Substitutions in a minibinder against ribosomal RNA small subunit methyltransferase G

Our target is ribosomal RNA small subunit methyltransferase G from Thermotogota.

Target sequence: MNLILTTDKKEKIEKYLRLLISSKHNLTAIKDLSEAYQKHFLDVALPLSNILLEGDFIDIGTGGGVPGVLCAILFPDSRWTLLDSVRKKVQEVERFVNELGLTNVRVLHQRVEEHAKTCKCGYDGAFLRAVTRADICLEYAAPLLRMNGKVYLYKGPSWQNEKSFADIAAELLGLSFEQTIRYQLEDGSNRNLIIYKKIKETPVKYPRRVGLALKRPLGGN

Starting minibinder sequence: GEETVSKPINDGKIYIKFTENDDGTGTFTVKVKNNEIVIEFPKENFDEDFEKKFANAVKFLAEENGIEFDEEEAEKAIKKLFKEYIKLLK

Every structure and outcome here is a computational prediction, and none comes from an experiment.

We begin with two binder substitutions, Val38→Ile in strand 4 and Asn56→Ser in helix 1. Val38 pairs its backbone with target Arg182 and rests against it, while Asn56 hydrogen-bonds to target Asn2. The calculation favors this variant, which becomes the parent, the design we build on. Ile38 keeps the same contacts and Ser56 only grazes the target, so the contacts leave the gain unexplained.

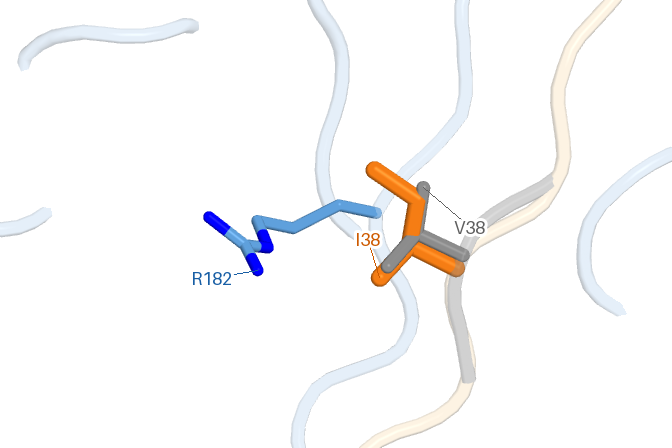
Binder Val38→Ile beside target Arg182, with the old side chain gray, the new one orange and the target blue. These views use one predicted model apiece and draw its polar contacts as dashes; the text follows the consensus of the predictions, so the two can differ.

Next come Ile37→Val and Glu40→Phe in the strand, with Lys53→Arg and Phe60→Tyr in the helix. Ile37 touches target Leu46, Glu40 makes a backbone hydrogen bond to target Gln179, and Lys53 brushes target Asn50. Phe60 lies against a largely nonpolar target patch including Leu3, Leu5, Leu42 and Leu46. The combination is predicted to be strongly deleterious. No reliable bound arrangement emerges, and we cannot single out a cause.

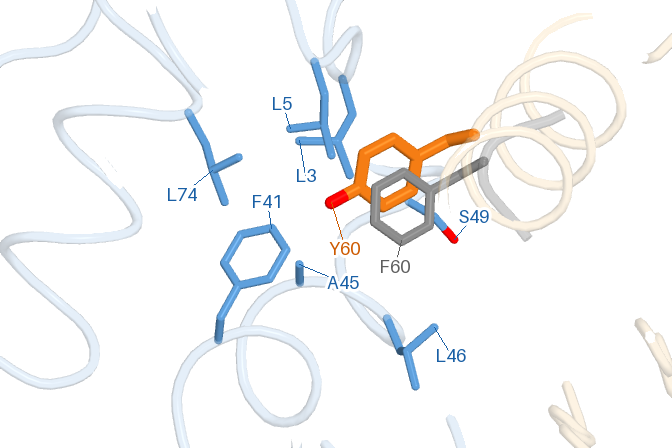
Phe60→Tyr, overlaid on the parent's pose, near target Leu3, Leu5, Ala45 and Leu46.

From the same parent, we try Ile37→Lys, Ile38→Phe, Lys53→Met and Leu61→Gln. The isoleucines contact target Leu46 and Arg182, respectively, while the helix residues Lys53 and Leu61 skim target Asn50 and Leu46. The calculation strongly disfavors this set and cannot place the binder with confidence. A charge beside target Leu46 may be costly, though the other substitutions could also be responsible.

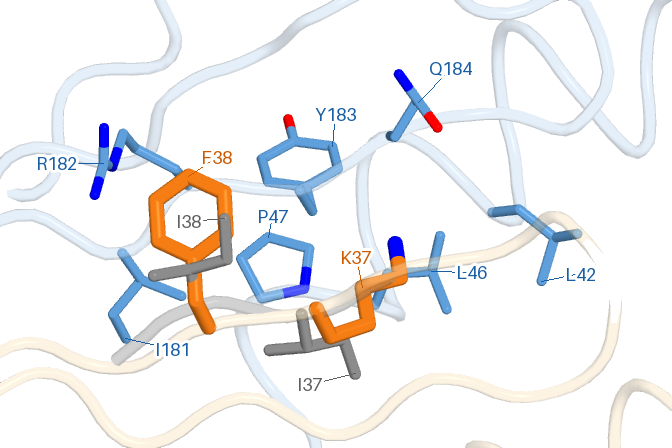
Ile38→Phe and Ile37→Lys, overlaid on the parent's pose, near target Leu46, Arg182 and Tyr183.

Now consider Glu40→Leu alone, at the strand position with the backbone bond to target Gln179. It is predicted to be strongly deleterious, leaving no dependable model of the complex. A backbone bond need not depend on the side chain, so that contact explains little, but the glutamate's negative charge may matter.

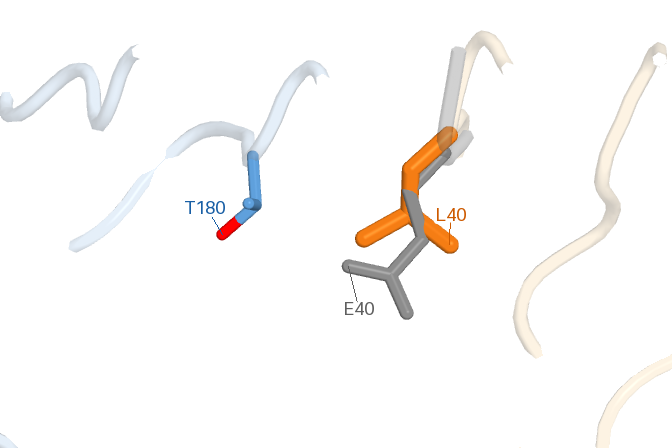
Glu40→Leu, overlaid on the parent's pose, beside target Thr180.

Ile37→Leu and Ile38→Thr revisit the strand residues lying against target Leu46 and Arg182. This pair is predicted to be beneficial, and we carry both forward. Leu37 makes only glancing contacts, while Thr38 keeps the backbone pairing and packing with target Arg182. Threonine suits a strand and may be a better, more polar neighbor for arginine, but its effect is not isolated.

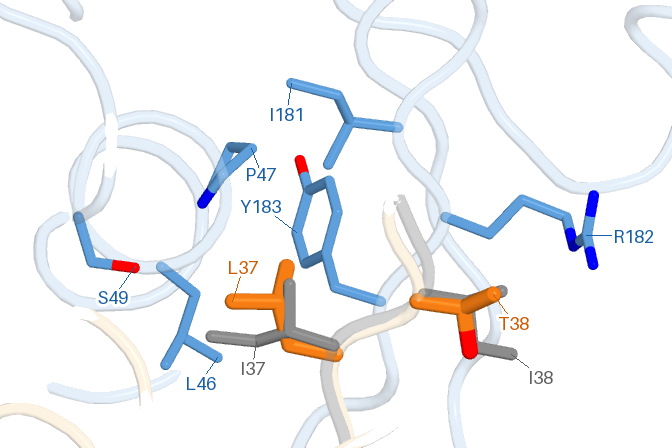
Ile37→Leu and Ile38→Thr with target Leu46, Ile181, Arg182 and Tyr183.

In helix 1, Phe60→Trp enlarges the ring that sits among the target's leucines. The calculation disfavors it heavily. The binder has no convincing placement, which suggests that this patch accommodates a phenyl ring more readily than the bulkier indole.

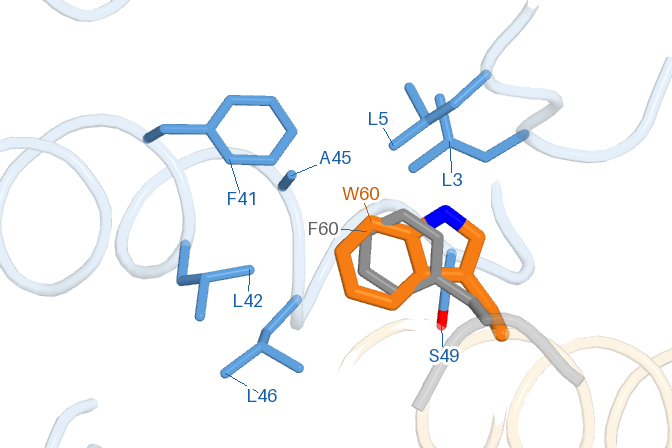
Phe60→Trp among target Leu3, Leu5, Leu42 and Leu46.

Binder Phe41→Met changes a strand 4 residue with no consistent target contact. The substitution is predicted to be beneficial and joins the parent. Met41 settles against target Gln179, and Leu37 now meets target Ile181. Glu40 exchanges its bond to target Gln179 for backbone pairing with target Thr180 and a salt bridge to target Arg182. The flexible methionine probably lets the whole strand seat better.

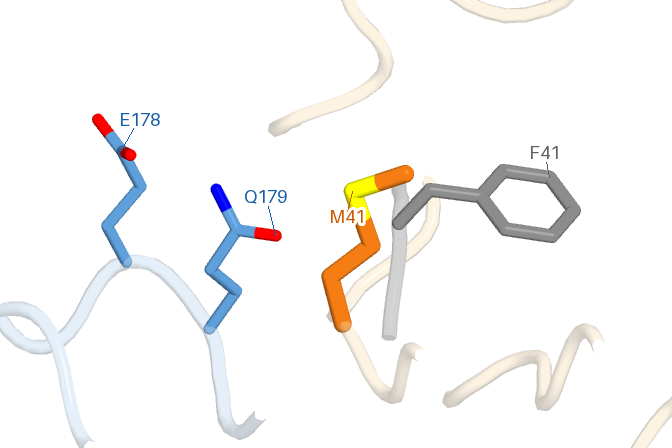
Phe41→Met beside target Glu178 and Gln179, with the earlier binder overlaid on the new pose.

We then combine Ile9→Met, at a strand 1 position without lasting target contact, and Leu37→Met, where leucine touches target Ile181. The result is predicted to be about neutral, so the parent stays. Met9 makes no steady contact either, Met37 reaches target Tyr183 as well, and binder Ala57 and Glu71 pick up interactions. Additional contacts evidently do not guarantee a better prediction.

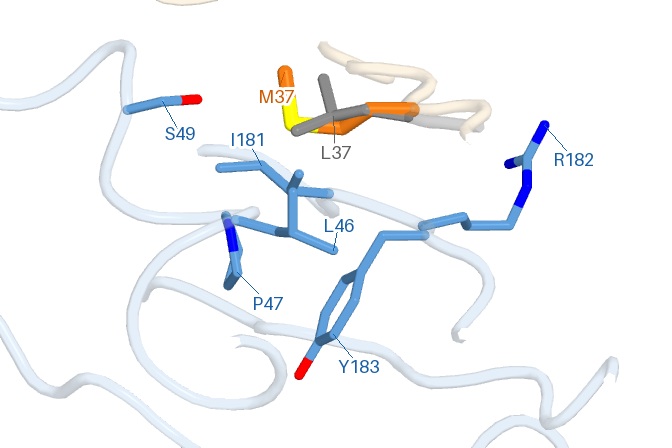
Leu37→Met with target Leu46, Ile181 and Tyr183.

The next variant pairs Asn45→Arg in a loop with Ser56→Asp in helix 1. In the current parent, Asn45 hydrogen-bonds to the target backbone at Phe177 and Glu178, and Ser56 to target Asn2 and the backbone of target Ser49. The calculation disfavors the pair. Arg45 scarcely reaches target Glu178, binder Pro42 leaves target Phe177, and Asp56 shifts to target Met1 and the backbone of target Asn2. Small, neutral side chains may suit these hydrogen bonds better.

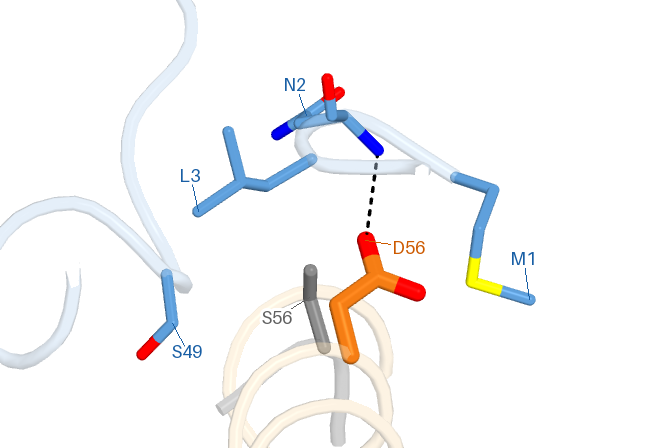
Ser56→Asp with target Met1, Asn2, Leu3 and Ser49.

Now take Leu37→Met and Ile39→Trp in the strand, Glu64→Lys in helix 1 and Glu71→Gln in helix 2. Leu37 touches target Ile181, Ile39 touches target Asn50, Glu64 hydrogen-bonds to target Tyr37 and leans on target Leu42, and Glu71 has no regular target partner. The calculation favors this variant, making it the parent.

Met37 lies against target Leu46 and Tyr183, Trp39 spans target Asn50 and Ile181, and Lys64 forms a salt bridge with target Glu186. Gln71 remains unengaged. Binder Lys53, Ser56 and Ala57 gather around target Asn50, although some hydrogen bonds elsewhere disappear. Fuller packing and the new charge pair plausibly outweigh those losses, but we cannot apportion the credit.

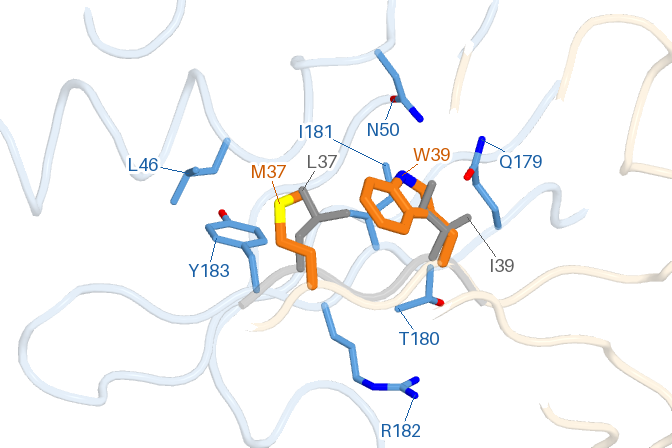
Leu37→Met and Ile39→Trp with target Leu46, Asn50, Ile181 and Tyr183.

Glu40→Lys and Phe60→Leu alter the salt bridge partner of target Arg182 and the ring against target Leu3, Leu5, Leu46 and Ser49. Together they are predicted to be strongly deleterious. Lys40 retains its backbone pairing but loses the bridge, and Leu60 keeps only target Ser49. Charge repulsion and an underfilled patch are both plausible causes.

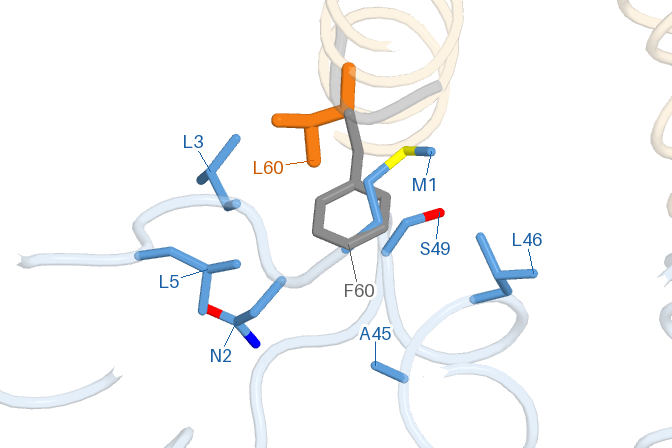
Phe60→Leu with target Leu3, Leu5, Leu46 and Ser49.

Trp39→Val puts a small, branched residue where the ring spans target Asn50 and Ile181. This is strongly disfavored by the calculation. Val39 holds only target Ile181, and binder Pro42, Asn45 and Lys53 lose interactions despite gains elsewhere. We can infer that the large ring helps seat this parent across both parts of the site.

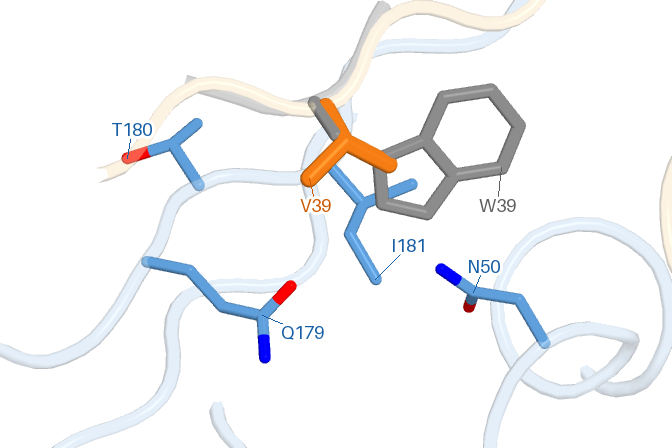
Trp39→Val with target Asn50, Gln179, Thr180 and Ile181.

Back in helix 1, Lys59→Phe accompanies Phe60→Tyr. Lys59 only brushes target Asn2, while Phe60 covers the leucine patch. The predicted effect is strongly deleterious. Phe59 finds no steady partner, Tyr60 loses target Leu5 and Ser49, and binder Met37, Trp39 and Ser56 also shed contacts. The added hydroxyl may fit this nonpolar surface poorly, though tyrosine is never tested alone.

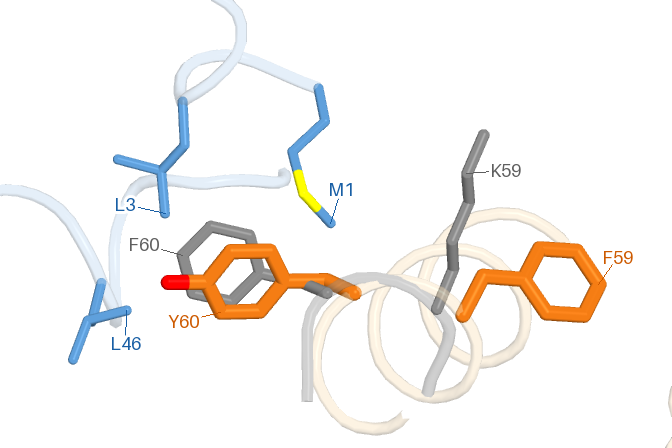
Phe60→Tyr and Lys59→Phe near target Met1, Leu3 and Leu46, with the earlier binder overlaid on the new pose.

Met37→Lys with Phe60→Trp changes the strand's contact with target Leu46 and Tyr183, along with the helix's ring on the leucine patch. The calculation strongly disfavors the variant and yields no trustworthy complex. Trp60 alone has this effect in an earlier parent, and a charge at position 37 may add to it.

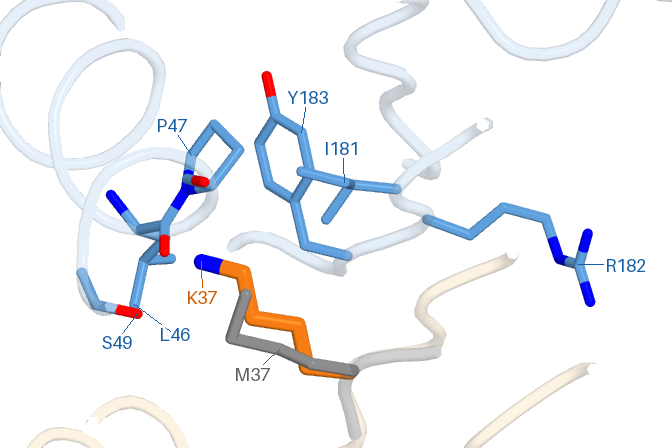
Met37→Lys, overlaid on the parent's pose, near target Leu46, Ile181 and Tyr183.

Glu40→Arg and Phe60→Asn again replace the residues facing target Arg182 and the leucines. The pair is predicted to be highly deleterious, with no reliable binding geometry. Arginine would bring like charges together, and asparagine would offer little nonpolar surface, so either could contribute.

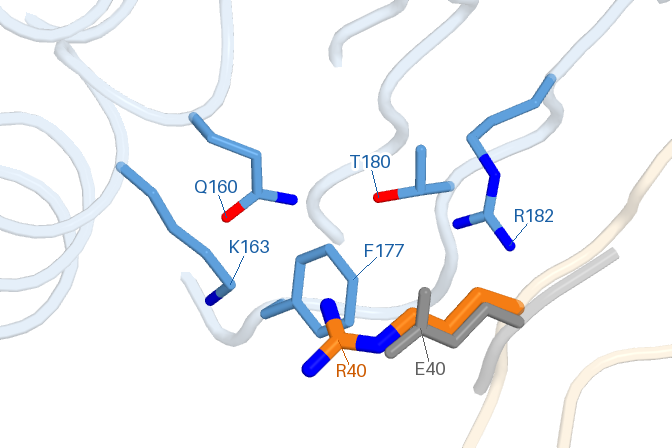
Glu40→Arg, overlaid on the parent's pose, near target Lys163, Thr180 and Arg182.

The best design is therefore the standing parent, which the calculation favors over the start by a wide margin and models with a confident interface. It carries Ile37→Met, Val38→Thr, Ile39→Trp, Phe41→Met, Asn56→Ser, Glu64→Lys and Glu71→Gln.

Final sequence: GEETVSKPINDGKIYIKFTENDDGTGTFTVKVKNNEMTWEMPKENFDEDFEKKFASAVKFLAEKNGIEFDQEEAEKAIKKLFKEYIKLLK

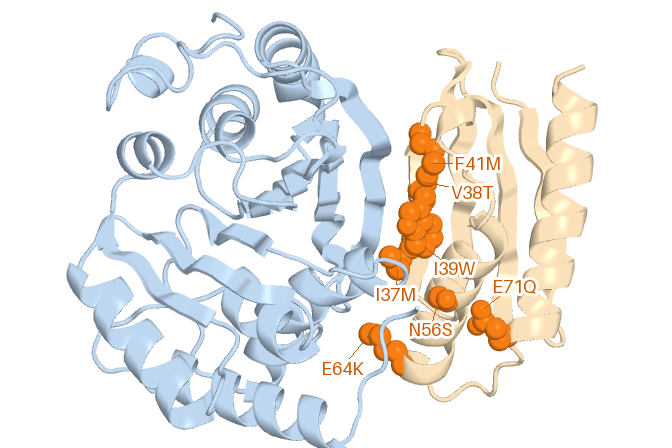
The whole final complex, with the target pale blue, the binder pale orange and side chains that differ from the start as orange spheres.

So what does this target want? The predictions favor a binder strand that pairs with the target backbone at Thr180 and Arg182. Along that strand, they favor a nonpolar residue such as methionine at 37, threonine at 38, a large tryptophan at 39, glutamate at 40 and methionine at 41. On the binder's helix, they favor phenylalanine at 60 against the target's leucines, with less direct support for serine at 56 and lysine at 64.

The clearest things to avoid, on these predictions, are shrinking binder Trp39, removing the acid at 40 and replacing Phe60. Lysine at 37, arginine at 45 and aspartate at 56 also appear only in disfavored variants, though always alongside other substitutions.